Scientist: How does a small helical protein grip a surface that mixes aromatic and sulfur-bearing side chains with charges and glycine-rich loops? It has to cover the greasy parts without stranding polar groups. Our target is a CENP-V/GFA domain-containing protein from Alphaproteobacteria.

The target sequence is MTGTCLCGAVSVTIDAKPDFIHDCNCDLCRKSGGAWGYFSASQISTDGSTLSVMRTDKAEPAAEVHSCRSCSATTHFTMAKSFTDKHGPIDMVGVNMRLFSPMDLEGVEVRFPNGRDWSGDGAFEYRRPAITIGDDIGW

The starting 69-residue minibinder is MTEEERERERERKREKLFEELRKLIKSGKFTRRTFFEVAHQLFMNSDDSDQTAEIVKFMEKVLEKQEEN

Folding the sequences together gives this model.
Amino acid sequence: MTGTCLCGAVSVTIDAKPDFIHDCNCDLCRKSGGAWGYFSASQISTDGSTLSVMRTDKAEPAAEVHSCRSCSATTHFTMAKSFTDKHGPIDMVGVNMRLFSPMDLEGVEVRFPNGRDWSGDGAFEYRRPAITIGDDIGW
Amino acid sequence: MTEEERERERERKREKLFEELRKLIKSGKFTRRTFFEVAHQLFMNSDDSDQTAEIVKFMEKVLEKQEEN
Repeated sequence: MTGTCLCGAVSVTIDAKPDFIHDCNCDLCRKSGGAWGYFSASQISTDGSTLSVMRTDKAEPAAEVHSCRSCSATTHFTMAKSFTDKHGPIDMVGVNMRLFSPMDLEGVEVRFPNGRDWSGDGAFEYRRPAITIGDDIGW
Repeated sequence: MTEEERERERERKREKLFEELRKLIKSGKFTRRTFFEVAHQLFMNSDDSDQTAEIVKFMEKVLEKQEEN
């Protein structure tokens, strides 16, 4: 299945629906607009030119967030090169599932973690109950 | 807050997170889904990339062992 940015210049193709969508409220996720499905690098392909950025409000960011160079839509995140150079590779890519039609995501669970208030040391808390895309429940 | 106090707090957080992960592993509740959730928060929000890498690599080893049967 394939999702695109607003202008169509960037596309992301995935093998199958993600197990769940992670709609986090931390500043990075809120301000980028990303809501992530997680994949191994071999499960996705991207086409088109993106701009990648790291958050500047943290000393040692580990992720680069990608967006379309033309229309600015957030497409995916990868591990920052500086992180992988220092620590070795981690096989994880986050795809912004908002690139996909809700009809393509029918049956997928959306989770709402409270990343803003996560202490770094406890069980993850959710700011609202999970939903399943479909029926009368939109996302 | 002094740098020594900040380091002690980071170590306390690290130890507590490892303890929570071990509980999930022992109870059979640690899955690839758990891995992605914890890794996401660490990659996006941690202040310490060395601790991030340590915890994520620990979780990768756990998943590899589970998949070996």

Colleague: The binder brings three helices to that problem. Every structure and binding outcome here is computed, not measured.

Scientist: Consider F36Y, H40Y and F43Y together, all in the binder's second helix. Do they raise, lower or preserve predicted binding?

Colleague: They lower it, so the starting design remains the incumbent. Y36 loses the contact F36 has with target F20. Y40 touches more of the target than H40 but gives up a hydrogen bond to target Y38, while Y43 keeps the same neighbors. Burying new hydroxyls may be costly, though no single mutation can be blamed.

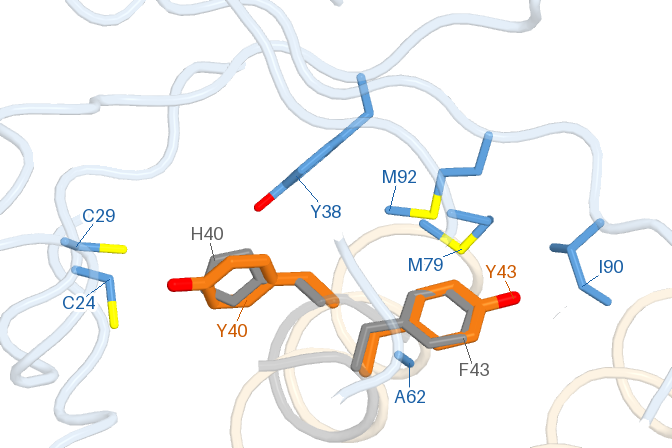
H40Y and F43Y near target C24, C29, Y38, A62, M79, I90 and M92, with old side chains gray, new ones orange and target residues blue. The close-ups each come from a single predicted structure, whose polar contacts are dashed; the text goes by what most predictions agree on, which may be fewer bonds.

Scientist: What's the likely effect of R33L in the second helix, with V56T and E60D in the third?

Colleague: Likely a loss in binding. L33 lies against target D19 and F20 but lacks arginine's salt bridge to target E109. T56 only grazes target I90, which valine rests against, and position 60 is marginal either way. The thinner cover over I90 may contribute.

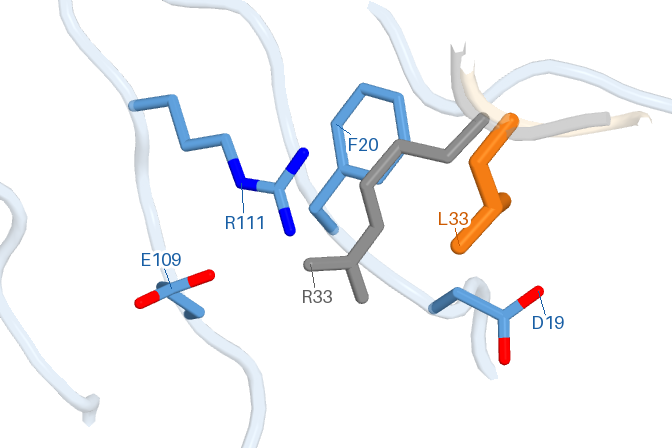
R33L with target D19, F20, E109 and R111.

Scientist: Is the mutant with F35I, in the second helix, predicted to bind worse than the incumbent?

Colleague: Yes, it is. F35 only brushes target M92, and I35 makes no lasting contact, so direct contacts explain little. The ring may instead support the binder's own fold.

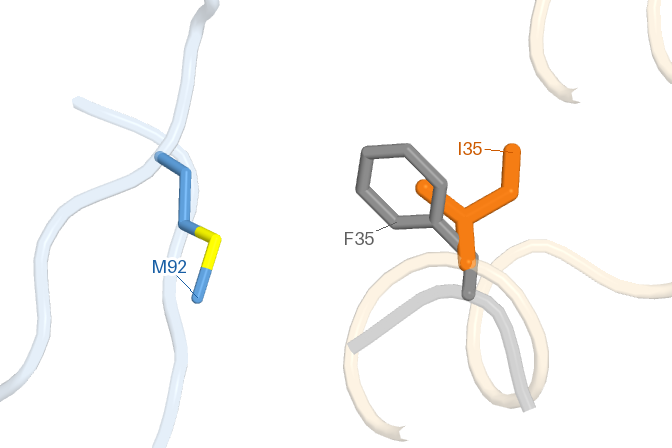
F35I with target M92.

Scientist: I'm deciding whether to order the mutant with R33I, M44K and A53H. Should it bind better or worse than the incumbent?

Colleague: Worse; predicted binding drops. I33 keeps only target F20. In the third helix, H53 adds a hydrogen bond to the backbone of target H87, while binder K57 loses its own. M44, in the second helix, nestles among target L28, W36 and F77; lysine loses W36 and brings a charge into that greasy pocket. That is a plausible cost, but it isn't isolated.

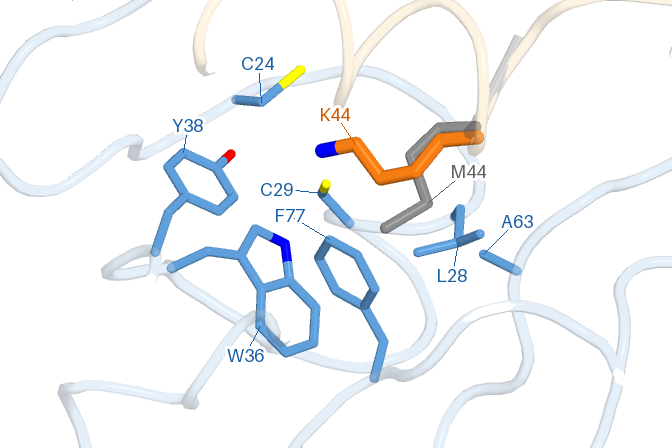
M44K with target C24, L28, C29, W36, Y38, A63 and F77.

Scientist: How would binding shift if the binder took on Q41M in its second helix?

Colleague: It is predicted to strengthen, and this mutant becomes the incumbent. Glutamine lies against target W118 and F124. Methionine keeps both and also reaches target P113 and G115. A flexible, nonpolar chain seems to suit this aromatic patch better than an amide.

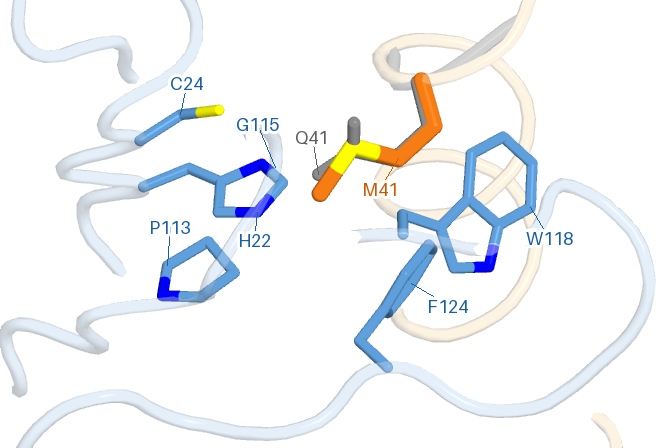
Q41M with target H22, C24, P113, G115, W118 and F124.

Scientist: True or false: with L42I next door, the mutant is no longer expected to bind as well as the incumbent.

Colleague: True, predicted binding is far weaker. L42 sits against target W118, whereas isoleucine hardly reaches it, and binder M41 loses target G115. The two side chains are isomers, so shape probably matters: branching nearer the backbone may leave the tryptophan poorly covered.

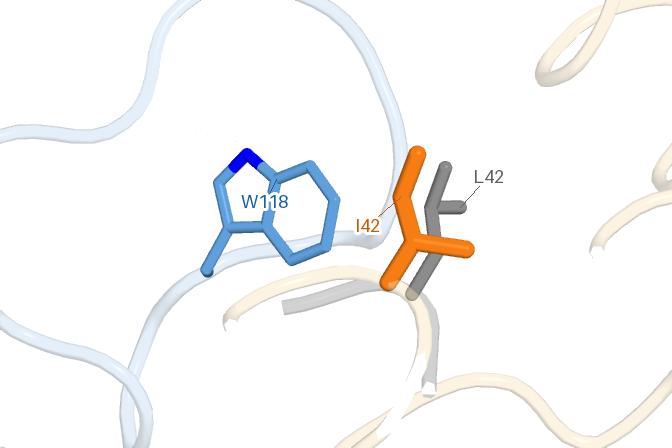
L42I with target W118.

Scientist: Consider E20Y in the first helix. Does it raise, lower or preserve predicted binding?

Colleague: It raises it, so Y20 joins M41 in the incumbent. Glutamate only skims target G122, while tyrosine rests on G122 and A123. Such small residues leave the loop's backbone exposed, which plausibly suits a flat ring.

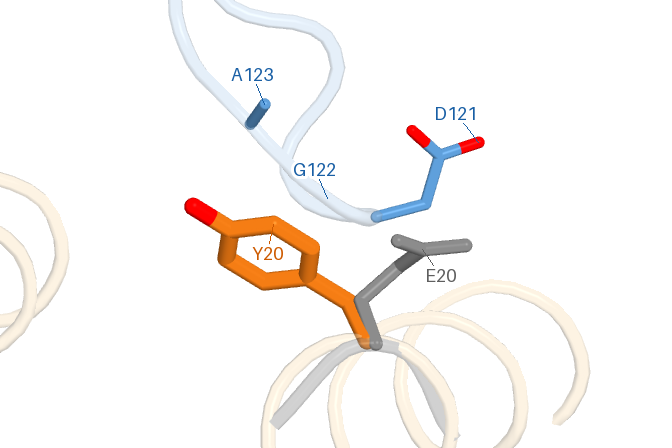
E20Y with target D121, G122 and A123.

Scientist: What's the likely effect of T52V in the third helix?

Colleague: Likely no real change, and the incumbent keeps T52. Both side chains touch target F83 and are nearly the same shape, so the hydroxyl appears dispensable.

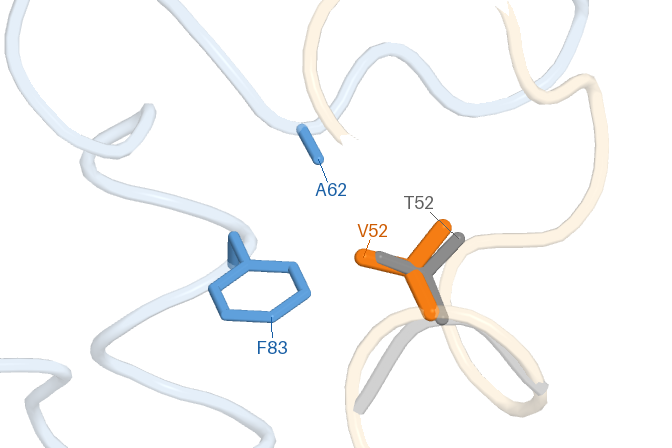
T52V with target A62 and F83.

Scientist: Is the mutant with K16R, F35H and K57E, one in each helix, predicted to bind worse than the incumbent?

Colleague: Yes, much worse. R16 adds a salt bridge to target D121, but H35 has no lasting target contact. E57 loses lysine's hydrogen bond to the backbone of target H87, along with its packing against H87 and I90. A carboxylate cannot donate to a backbone carbonyl as lysine can, though replacing F35 may hurt too, as it does with isoleucine.

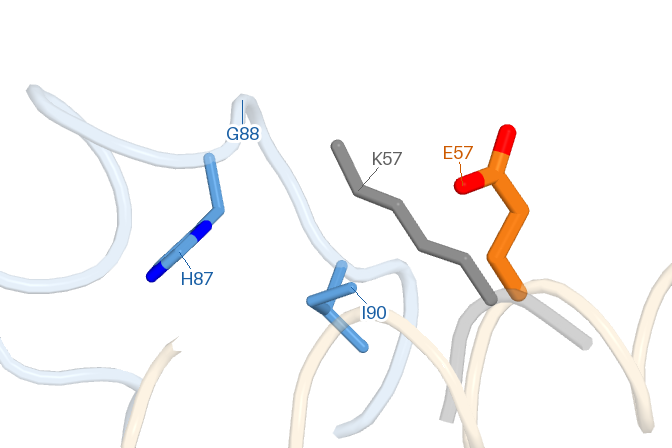
K57E with target H87, G88 and I90.

Scientist: Suppose I order the M41V mutant. Should it bind better or worse than the incumbent?

Colleague: Worse; predicted binding drops. Valine keeps target W118 and F124 but falls short of P113 and G115, just as glutamine does. That suggests the position needs reach as well as nonpolar character.

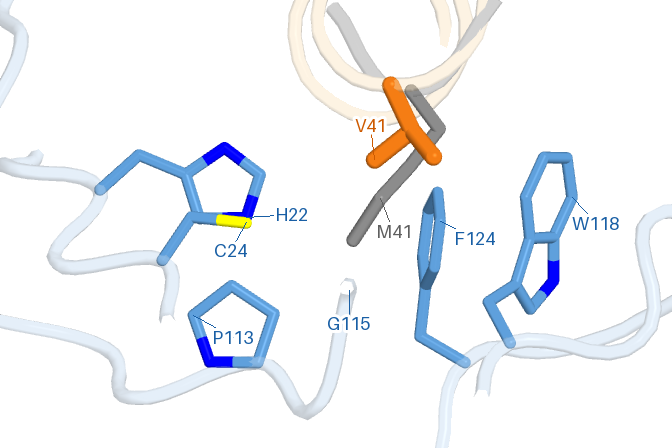
M41V with target H22, C24, P113, G115, W118 and F124.

Scientist: How would binding shift if the binder took on L17E in its first helix?

Colleague: It would likely weaken. Leucine covers target W118, D121 and G122. Glutamate trades that for a hydrogen bond to the backbone of G122, and binder M41 slips off target P113 and G115. The polar bond apparently cannot repay the lost packing.

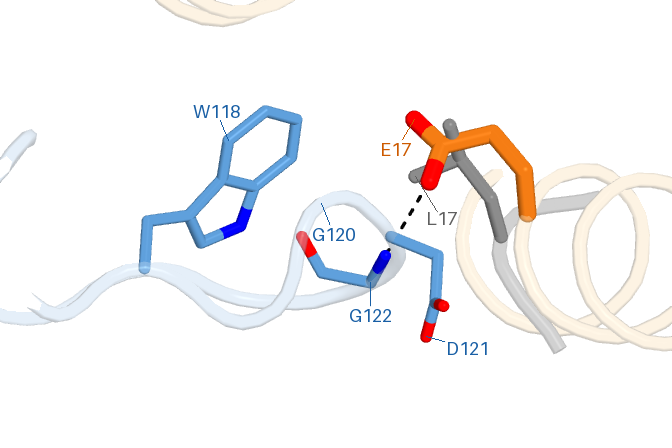
L17E with target W118, G120, D121 and G122.

Scientist: True or false: with D50S in the third helix, the mutant is no longer expected to bind as well as the incumbent.

Colleague: False; it is predicted to bind about as well, and D50 stays. Aspartate forms a salt bridge with target K86 and a hydrogen bond with target H87, while serine scarcely meets either. Water may compete for those interactions, leaving them little net value.

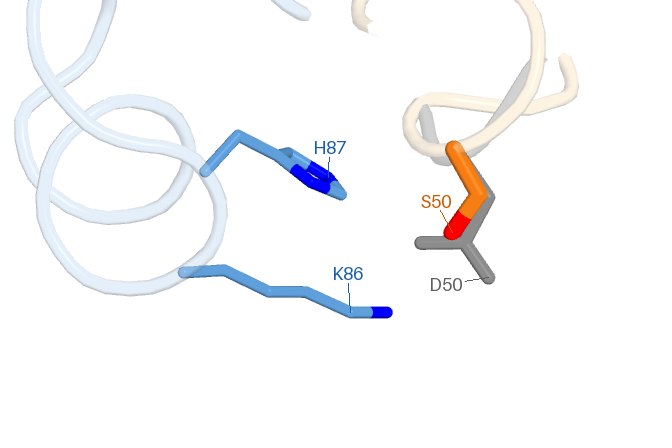
D50S with target K86 and H87.

Scientist: Consider K16R with F43I and N45Q, the latter two in the second helix. Do they raise, lower or preserve predicted binding?

Colleague: They raise it, and all three enter the incumbent. R16 adds the salt bridge to target D121. I43 keeps target A62 and M79 and gains A63, while giving up F83, I90 and M92. Q45 exchanges hydrogen bonds with target R55 and K58 for one to the backbone of G115, and touches C26. The binder's following loop also gains contacts, S46 with target A62 and D47 with the backbone of target E60. It may be seating more snugly, but the credit belongs to the set.

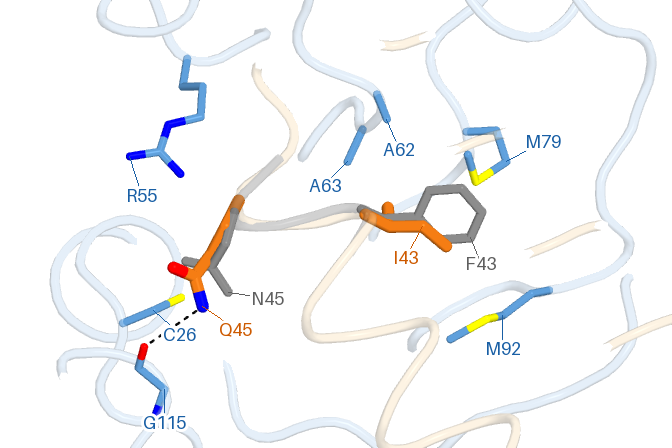
F43I and N45Q with target C26, R55, A62, A63, M79, M92 and G115.

Scientist: What's the likely effect of E37N and M44D in the second helix, with E60D in the third?

Colleague: Likely a large loss in binding. N37 hydrogen-bonds to target H22 but forfeits glutamate's salt bridge to target R111 and hydrogen bond to Y126. D44 pairs with target R55 yet leaves W36 and F77. D60 drops a hydrogen bond to the backbone of target D91. Any could matter, though both mutants with a charge at 44 fare worse.

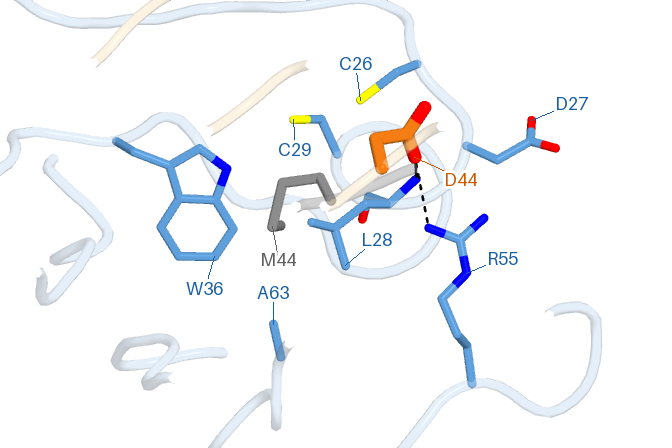
M44D with target C26, D27, L28, C29, W36, R55 and A63.

Scientist: Is the T52L mutant predicted to bind worse than the incumbent?

Colleague: Yes. Leucine still touches target F83, but binder S46 loses its hold on target E60 and A62. Since valine is tolerated here, the larger side chain may be nudging the binder's loop out of place.

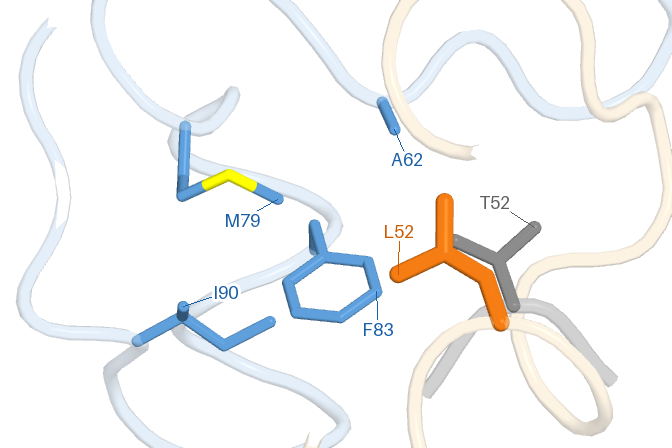
T52L with target A62, M79, F83 and I90.

Scientist: I'm weighing an order for the R33D mutant. Should it bind better or worse than the incumbent?

Colleague: Neither; the prediction is about the same, so R33 stays. Arginine forms salt bridges with target D19 and E109 but sits near the like charge of target R111. Aspartate reverses this, pairing with R111 while sitting near D19. Both touch target F20. This mixed patch seems to offer a partner for either charge.

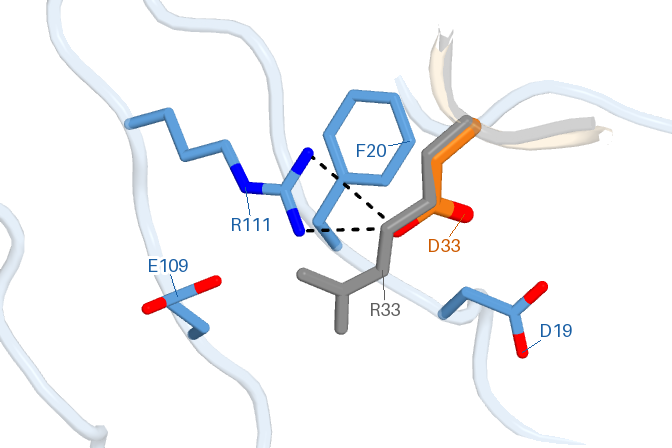
R33D with target D19, F20, E109 and R111.

Scientist: How would binding shift with R33D, F36L and, in the third helix, E54L?

Colleague: It would probably not shift, and the incumbent stands. D33 again pairs with target R111. L36 keeps phenylalanine's contacts with target F20, Y38 and M92, suggesting that a ring is not essential there. Position 54 makes no lasting target contact with either side chain.

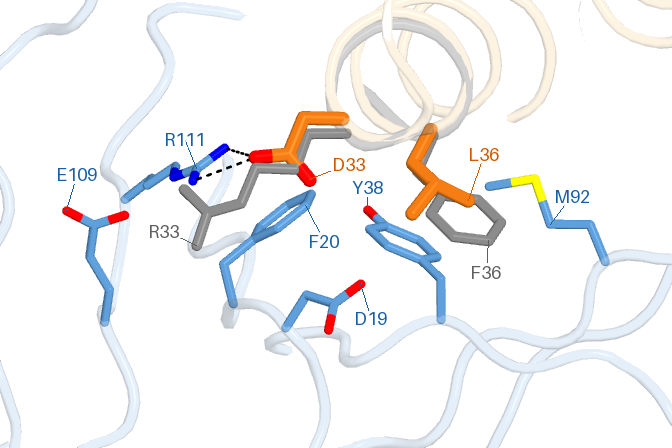
R33D and F36L with target D19, F20, Y38, M92, E109 and R111.

Scientist: Which design comes out best overall?

Colleague: The one carrying K16R, E20Y, Q41M, F43I and N45Q. It has a confidently modelled interface and is predicted to bind far better than the start.

Its sequence is MTEEERERERERKRERLFEYLRKLIKSGKFTRRTFFEVAHMLIMQSDDSDQTAEIVKFMEKVLEKQEEN

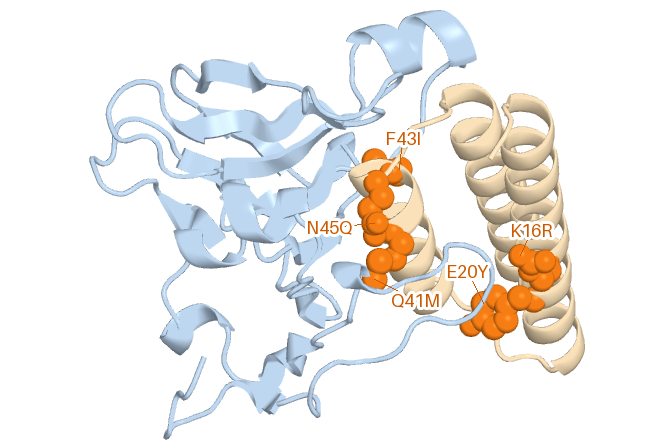
The whole final complex, with the target pale blue, the binder pale orange and side chains that differ from the start as orange spheres.

Scientist: So what does this target want from a binder?

Colleague: The predictions favor close, nonpolar cover of target W118 and its surrounding loop: leucine at binder positions 17 and 42, methionine's reach at 41 and tyrosine's ring at 20. They also favor keeping F35 and a compact side chain at 52.

With less certainty, because these change only in groups, they favor R16, I43 and Q45 together, a nonpolar residue at 36, methionine at 44 against target L28, W36 and F77, and the polar bonds of binder E37, H40 and K57. Position 33 accepts either charge, and the salt bridge at 50 appears optional.

They disfavor valine at 41, isoleucine at 35 or 42, glutamate at 17, leucine at 52 and, tentatively, a charge at 44. On this surface, fitting the nonpolar patches appears to count for more than adding charged pairs.